# A nanobody against a PAS domain S-box protein

A proline sits in a helix of our target, a PAS domain S-box protein from Pseudomonadota, offering its nonpolar ring amid acidic neighbours. Our binder is a nanobody, and residues are numbered sequentially along each chain.

Target: SDDAIVSKTLDGIITTWNLSAERLFGYSAAEAVGQPITILIPEDRLDEEPAIIARIKAGERVDHFETIRRRKDGTLIDIS

Starting binder: QLQLQESGPGLVKPSETLSLTCTVSGGYVWYSGLSWSWIRQPPGKGLEWIGHIEGSGNTNYNPSLKNRVTISVDTSKNQFSLKLSSVTAADTAVYYCARKIVGQPRYTSRGQGTLVTVSS

This is the structural model for those sequences.
Amino acid sequence: SDDAIVSKTLDGIITTWNLSAERLFGYSAAEAVGQPITILIPEDRLDEEPAIIARIKAGERVDHFETIRRRKDGTLIDIS
Amino acid sequence: QLQLQESGPGLVKPSETLSLTCTVSGGYVWYSGLSWSWIRQPPGKGLEWIGHIEGSGNTNYNPSLKNRVTISVDTSKNQFSLKLSSVTAADTAVYYCARKIVGQPRYTSRGQGTLVTVSS
């Protein structure tokens, strides 16, 4: 019931990774912290985050955000 | 959809600077989880990595090209560029721009390539 908590620097480097994130994504904190967030992003979705960032910078409000991420074993999961 | 297009002169004189630009559409050169690379293929040879720039501005260059390489980004035009100074005939090659995920070996996308010939 604990939510996965993942945070990153402005450069996209993972800084926070709790046990729920480990269970969800399959990487331990030792494996994930210091890695770019893109280890969790499928190749065909690499442009989603920057497109959302560009919309926010243009003054749009983005309240509802669903996407797909990739676990260590390569399987895909839905994230909201 | 992501497209990468090389542009620049096809003929460069020895000792001058080779200057190419890659225009990115459908992607964002400032996104820090990705890197933007220049690679080349001399006639009859394999691909050679020239260098890359990350969205953060960090650059890494092929040490065999010494201090002749500068790669830069222009976020306002969504472009990144190559300058290779003091060229010789050995720099004749097809030049490609490419995108990859930081820390991974495989390119996610590559342009069509542009032939640059170094000749008097």
């Amino acid at each position: 019931s604990d939510d996965a908590i993942v945070s990153k620097t402005l450069d996209g480097i993972i800084t926070t990774w709790n046990l729920s994130a480990e269970r969800l994504f399959g990487y331990s904190a030792a494996e994930a912290v210091g890695q770019p967030i893109t280890i969790l992003i499928p190749e065909d979705r690499l442009d989603e985050e920057p497109a959302i960032i560009a919309r926010i910078k243009a003054g749009e409000r983005v309240d509802h955000f669903e996407t797909i991420r990739r676990r260590k074993d390569g399987t895909l999961i839905d994230i909201s | 959809q992501l497209q990468l297009q090389e542009s620049g002169p096809g003929l460069v004189k020895p000792s001058e600077t080779l200057s190419l630009t890659c225009t990115v559409s459908g992607g964002y050169v400032w996104y820090s989880g990705l890197s933007w690379s220049w690679i080349r293929q001399p006639p009859g040879k394999g691909l050679e990595w020239i260098g890359h720039i990350e969205g953060s501005g960090n650059t890494n260059y092929n040490p065999s090209l010494k201090n002749r390489v500068t790669i830069s980004v222009d976020t306002s035009k969504n472009q990144f560029s190559l300058k290779l100074s003091s060229v010789t005939a050995a720099d004749t090659a097809v030049y490609y721009c490419a995108r990859k995920i930081v820390g991974q070996p495989r390119y996610t996308s590559r342009g069509q390539g542009t032939l640059v010939t170094v000749s008097s």

Every structure and outcome here is a computed prediction about the interface, with nothing measured.

That proline is the target's P50, and the binder's CDR1 loop surrounds it with Y28, W30 and Y31. The binder's L34 and I101 meet target L46, while its CDR3 arginines, R99 and R106, pair with target D47 and E43. All mutations are in the binder, and each trial starts from the baseline, the best design so far.

## The helix and its neighbouring loops

Could Y28S with R106S give the binder a tighter hold?

Result: No, a looser hold is predicted. Y28 lies against target P50, A51 and A54, and R106 forms a salt bridge with target E43. The variant cannot be placed reliably, but serine is probably too short for either job.

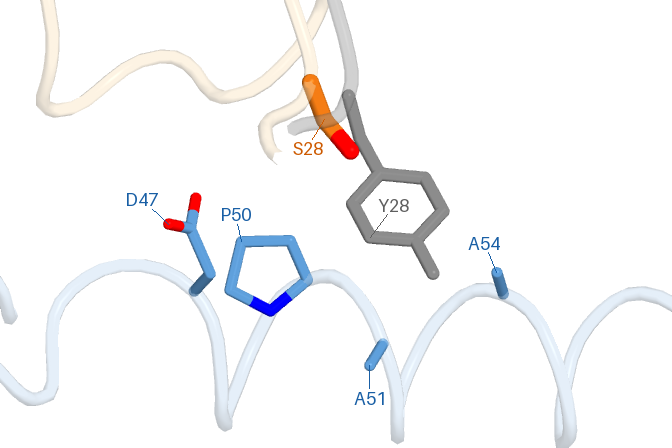
Y28S is shown near target D47, P50, A51 and A54, with the old side chain gray, the new one orange and the target's residues blue. Dashes in these pictures mark polar contacts in a single prediction; only those that persist from model to model count as bonds in the text.

Should we worry that Y28I, Y31K and G33Y might wreck binding?

Result: Yes, predicted binding is far worse. Y31 hydrogen-bonds to target E49 and rests on P50. Lysine might seem a good partner for that acid, but no dependable pose emerges, perhaps because the proline loses aromatic cover.

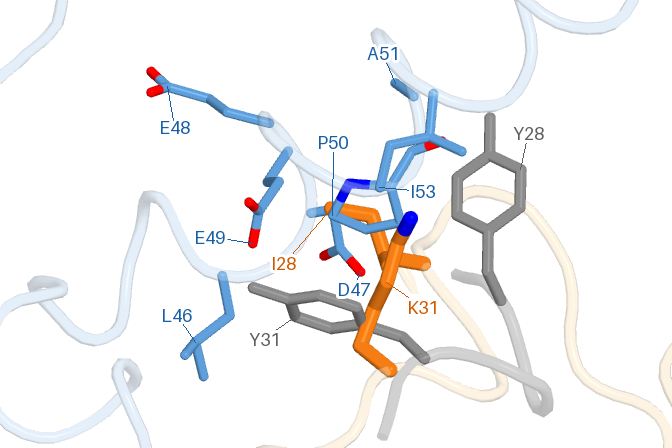
Y28I and Y31K are overlaid on the baseline pose near target E49, P50 and A51.

If a variant with G33A and S56I were built, would it beat the baseline?

Result: Probably not; they are predicted to be about even. G33 only grazes target T38, whereas A33 meets P36 and T38 and makes a backbone hydrogen bond to T38. Binder position 56 loses its faint touch on target D11. The added contact brings no net gain, and neither mutation is kept.

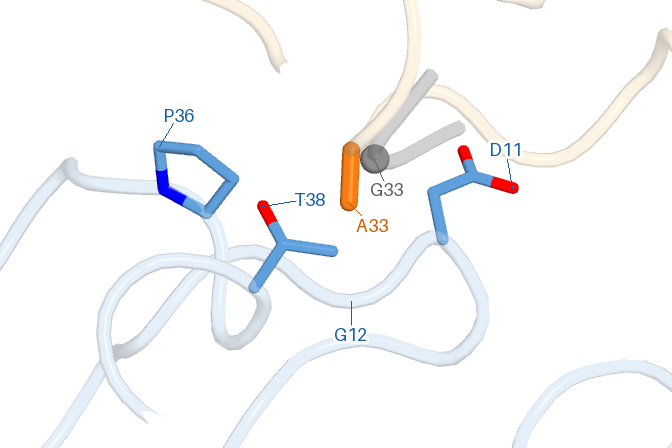
G33A is shown beside target D11, G12, P36 and T38.

## Around the target's L46, D47 and E49

Could G26D, L34F and R99L tighten the grip?

Result: No, the modelled grip loosens. Leucine cannot keep R99's salt bridge to target D47, and G26D puts a negative charge near that same acid. Poor charge matching is a plausible cause, though the pose is uncertain and the side chain facing target L46 also grows.

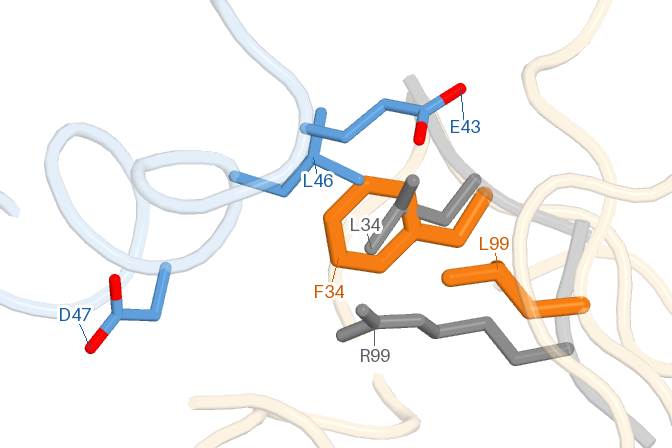
R99L and L34F are shown with target E43, L46 and D47.

Is there reason to fear that Y31M with L34I might spoil binding?

Result: Yes, binding is predicted to fall sharply, with no trustworthy pose. Both replacements are hydrophobic, so shape may matter: methionine lacks the ring and hydroxyl that Y31 offers target P50 and E49, and isoleucine branches differently beside target L46.

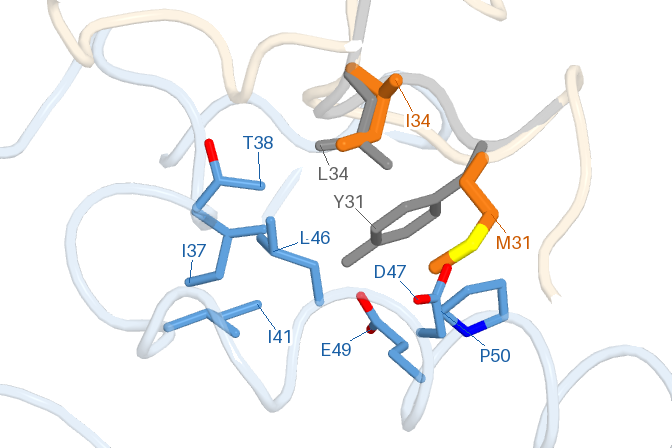
Y31M and L34I are overlaid on the baseline pose near target L46, E49 and P50.

Suppose we built Y31V with S32R: would it outdo the baseline?

Result: Probably not; it is expected to fall far short. Valine cannot supply Y31's hydrogen bond, and arginine may crowd the spot where little S32 bonds to the backbone of target D11. The new contacts are unresolved.

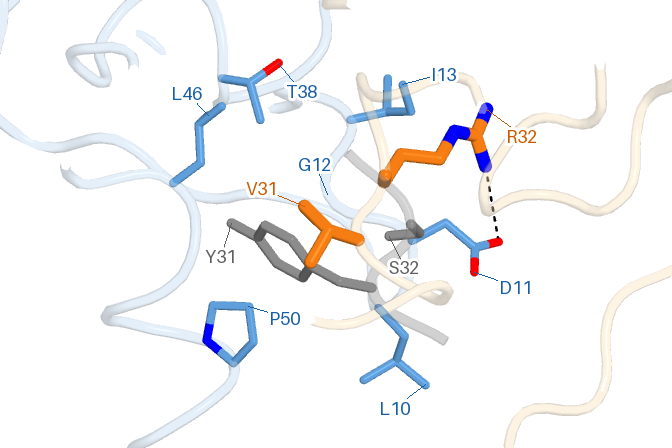
S32R and Y31V are shown near target D11, G12, L46 and P50.

Could Y31M, S32D and S56R secure a firmer hold?

Result: No, the computed hold is much looser, and the pose is unclear. The ring at binder position 31 goes again, and D32 may repel target D11. Any attraction between the new arginine and that aspartate seems insufficient to compensate.

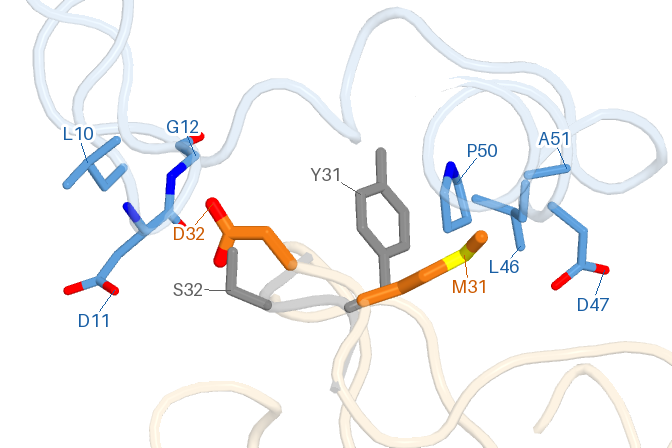
Y31M and S32D are overlaid on the baseline pose near target D11, L46 and P50.

Should Y31K with L34Y make us nervous about binding?

Result: Yes, a large loss is predicted. Lysine replaces the ring against target E49 and P50, while a bulkier, more polar tyrosine replaces the leucine against target L46. Without a reliable pose, either could be responsible.

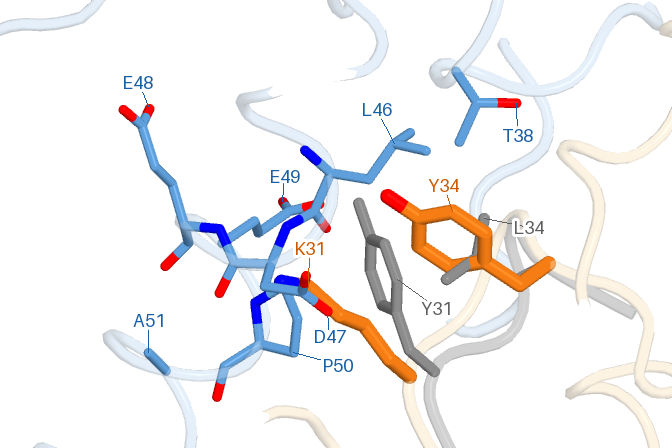
Y31K and L34Y are overlaid on the baseline pose near target L46, E49 and P50.

Would a binder carrying R99N and Q104D surpass the baseline?

Result: Probably not; its predicted binding is far weaker, and its placement doubtful. Q104 has no lasting target contact, but R99 pairs with target D47. Removing a positive charge while adding a negative one probably suits this acidic surface poorly.

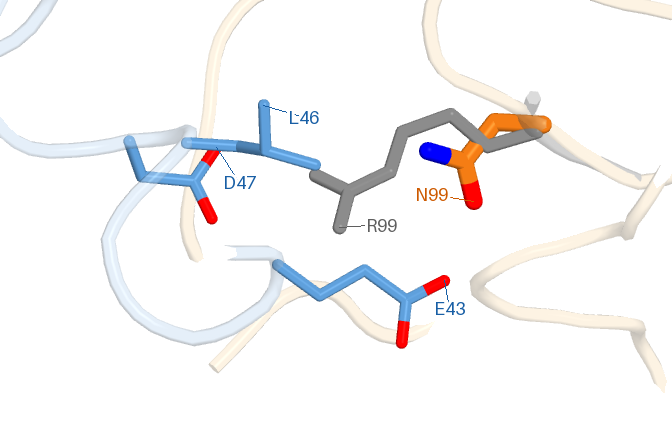
R99N is overlaid on the baseline pose near target E43, L46 and D47.

## CDR1 along the P50 face

Could Y28I, G33S and I101L strengthen the hold?

Result: No, the hold is predicted to weaken. Isoleucine may cover target P50, A51 and A54 less well than Y28's flat ring. However, the residues facing target T38 and L46 change too, and no settled pose separates these effects.

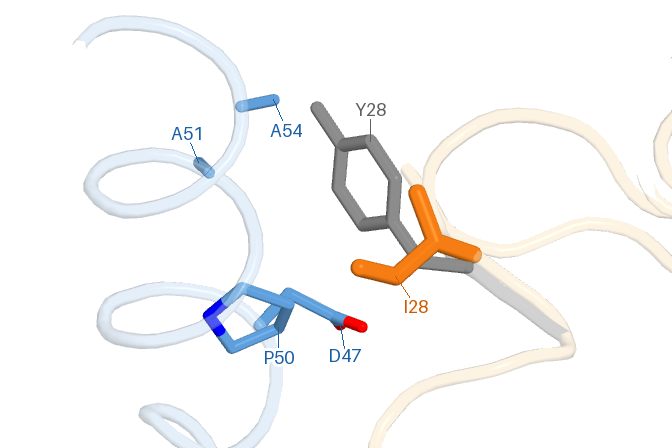
Y28I is overlaid on the baseline pose near target P50, A51 and A54.

Should we worry that W30F with G33L might ruin binding?

Result: No, binding is predicted to improve. F30 keeps tryptophan's contacts with target P50 and I53 and adds A54. L33 settles against target G12 and T38, where glycine offered almost nothing. Fuller nonpolar packing is a likely explanation, and both mutations enter the baseline.

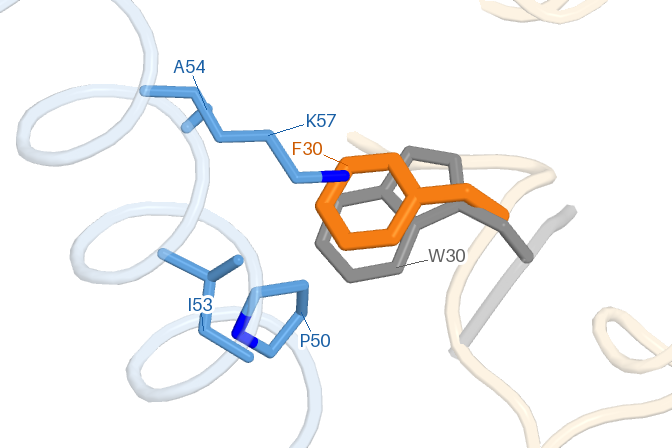
W30F is shown against target P50, I53, A54 and K57.

If we made G27Y with Y31K, would it beat this new baseline?

Result: Probably not; the prediction puts it far behind, with no clear pose. Y31's hydrogen bond to target E49 is given up, and tyrosine may not fit where G27 just brushes target D47.

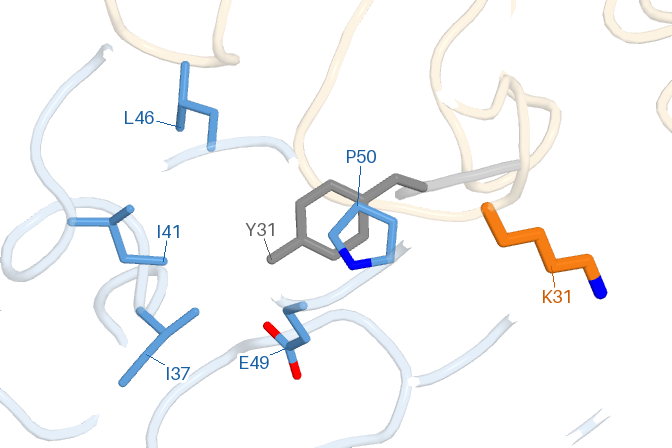
Y31K is overlaid on the baseline pose near target I37, L46, E49 and P50.

Could Y28N with F30E give a tighter grip?

Result: No, a far looser one is expected. These rings cover the target's nonpolar patch of P50, A51, I53 and A54. The variant's position is uncertain, but burying an amide and an acid there would probably be costly.

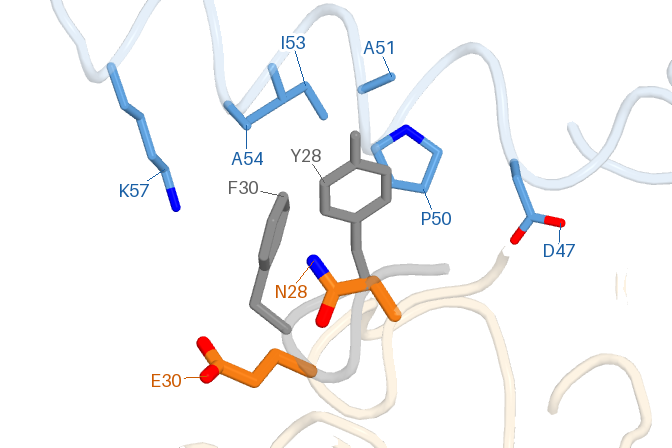
Y28N and F30E are shown with target P50, A51, I53 and A54.

Need we fear that F30W, N60D and K100S might damage binding?

Result: No, modelled binding improves, and all three join the baseline. The restored W30 touches target P50 and I53 but gives up A54. Binder positions 60 and 100 make no consistent target contact before or after, so the contacts do not explain the gain.

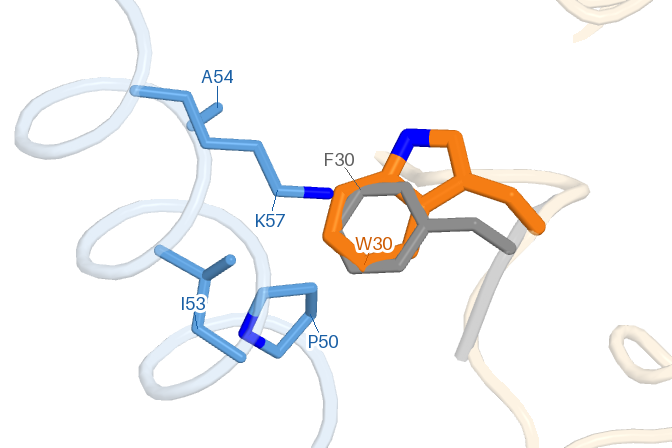
F30W is shown against target P50, I53, A54 and K57.

## The acidic rim and the centre of the site

Assuming Y28F with R99G were built, would it bind better than the baseline?

Result: Probably not; it is predicted to be far worse and cannot be positioned with confidence. Phenylalanine retains a ring for target P50 and A51, so suspicion falls on the lost salt bridge to target D47, though the missing hydroxyl could matter too.

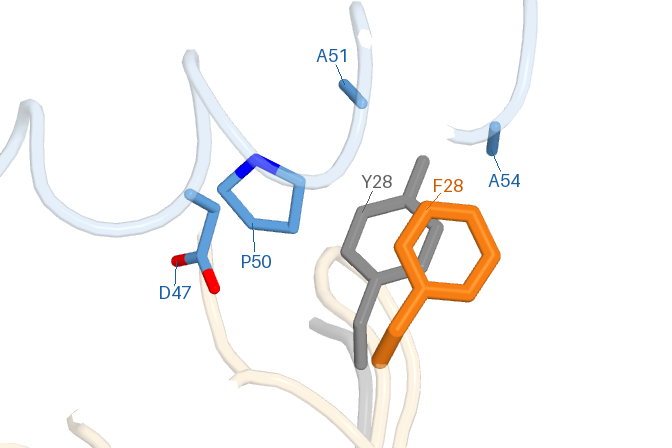
Y28F is overlaid on the baseline pose near target D47, P50 and A51.

Could S32H, R106H and T108R firm up the hold?

Result: No, the computed hold is looser. S32 by now only skims target L10 and D11, whereas H32 bonds to the L10 backbone and leans on D11. H106 loses the salt bridge to target E43, and R108 takes it up. These new contacts apparently do not repay what is lost.

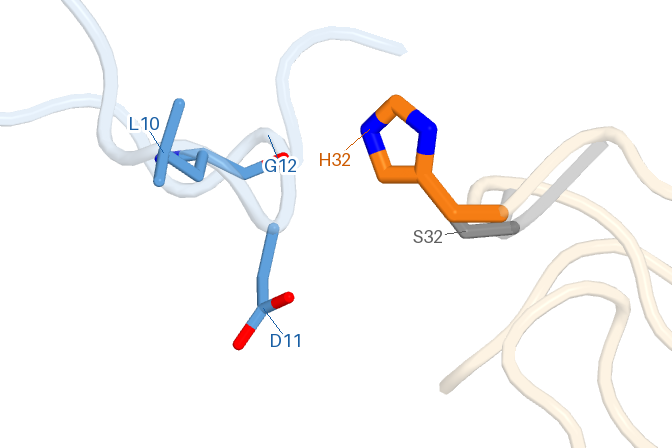
S32H is shown beside target L10, D11 and G12.

Should we be concerned that Y28W with T108D might undo binding?

Result: Yes, predicted binding drops steeply. W28 adds target A54 to the contacts with P50 and A51, but D108 leaves target E43 and merely grazes L46. The binder's L34 also loses its contact with L46. Repulsion between the acids may shift the binder, as might the larger ring.

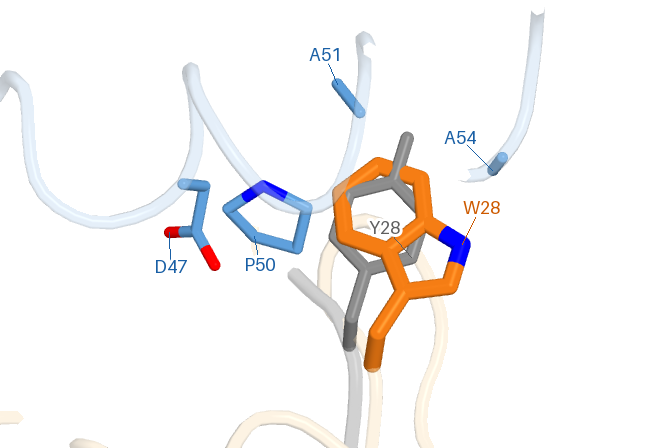
Y28W is shown with target D47, P50, A51 and A54.

Would G26R, L33H and L34N together overtake the baseline?

Result: Probably not; much weaker binding is predicted, with no credible pose. L33 and L34 rest on target T38 and L46 respectively. Polar replacements probably sacrifice that packing, whatever arginine might gain near target D47.

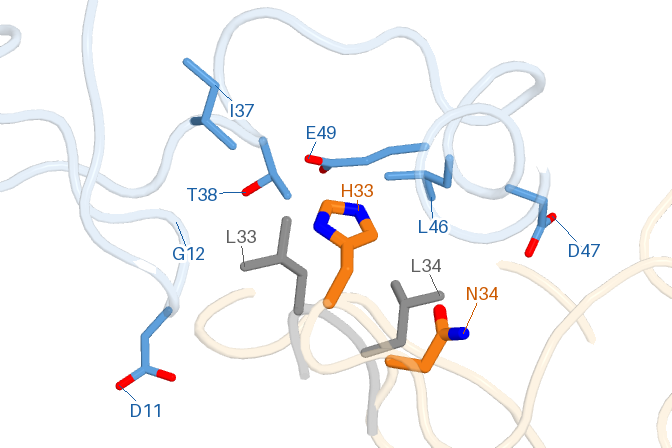
L33H and L34N are overlaid on the baseline pose near target G12, T38 and L46.

Could W30F with Y31W give the binder a tighter hold?

Result: Yes, a tighter hold is predicted, and both are kept. W31 loses tyrosine's hydrogen bond but stays against target E49 and P50 and reaches I37 and T38, while F30 regains target A54. Elsewhere, S32 recovers its bond to the target's D11 backbone, L33 gains target P36, and R99 gains target L46. Broader packing plausibly outweighs the lost bond.

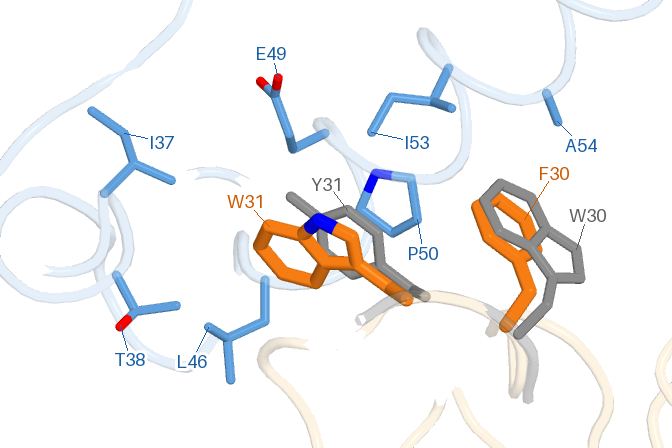
Y31W and W30F are shown with target I37, T38, E49, P50, I53 and A54.

## The whole interface

The best design overall: QLQLQESGPGLVKPSETLSLTCTVSGGYVFWSLLSWSWIRQPPGKGLEWIGHIEGSGNTDYNPSLKNRVTISVDTSKNQFSLKLSSVTAADTAVYYCARSIVGQPRYTSRGQGTLVTVSS

It carries W30F, Y31W, G33L, N60D and K100S. Its predicted binding is far better than the starting binder's, and the modelled interface is moderately confident.

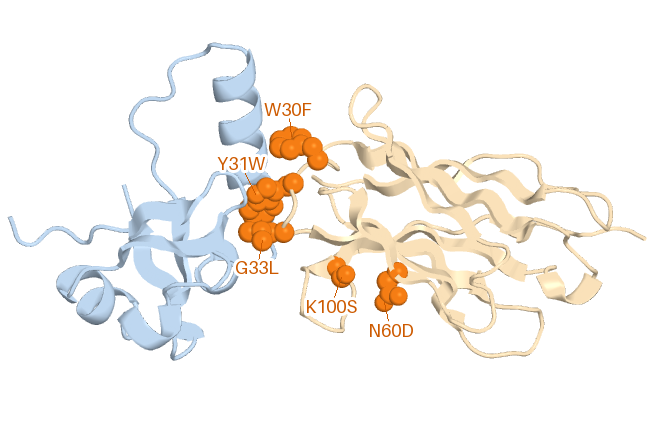
The final complex shows the target in pale blue and the binder in pale orange, with side chains that differ from the start as orange spheres.

So what does this target want? The predictions favor aromatic rings around its P50: tyrosine at binder position 28, phenylalanine or tryptophan at 30, and tryptophan at 31, tried only alongside F30. They favor a small serine at 32 beside target D11, leucine at 33 against target T38, and the aliphatic L34 and I101 over target L46. At the rim, they favor keeping R99 for target D47, and R106 and T108 for target E43.

The predictions argue against nonaromatic residues at binder positions 28, 30 and 31, polar replacements for the leucines, losing either arginine, and placing acids beside the target's acids. Because every trial combines mutations, these are patterns across variants, and no single mutation's effect is established.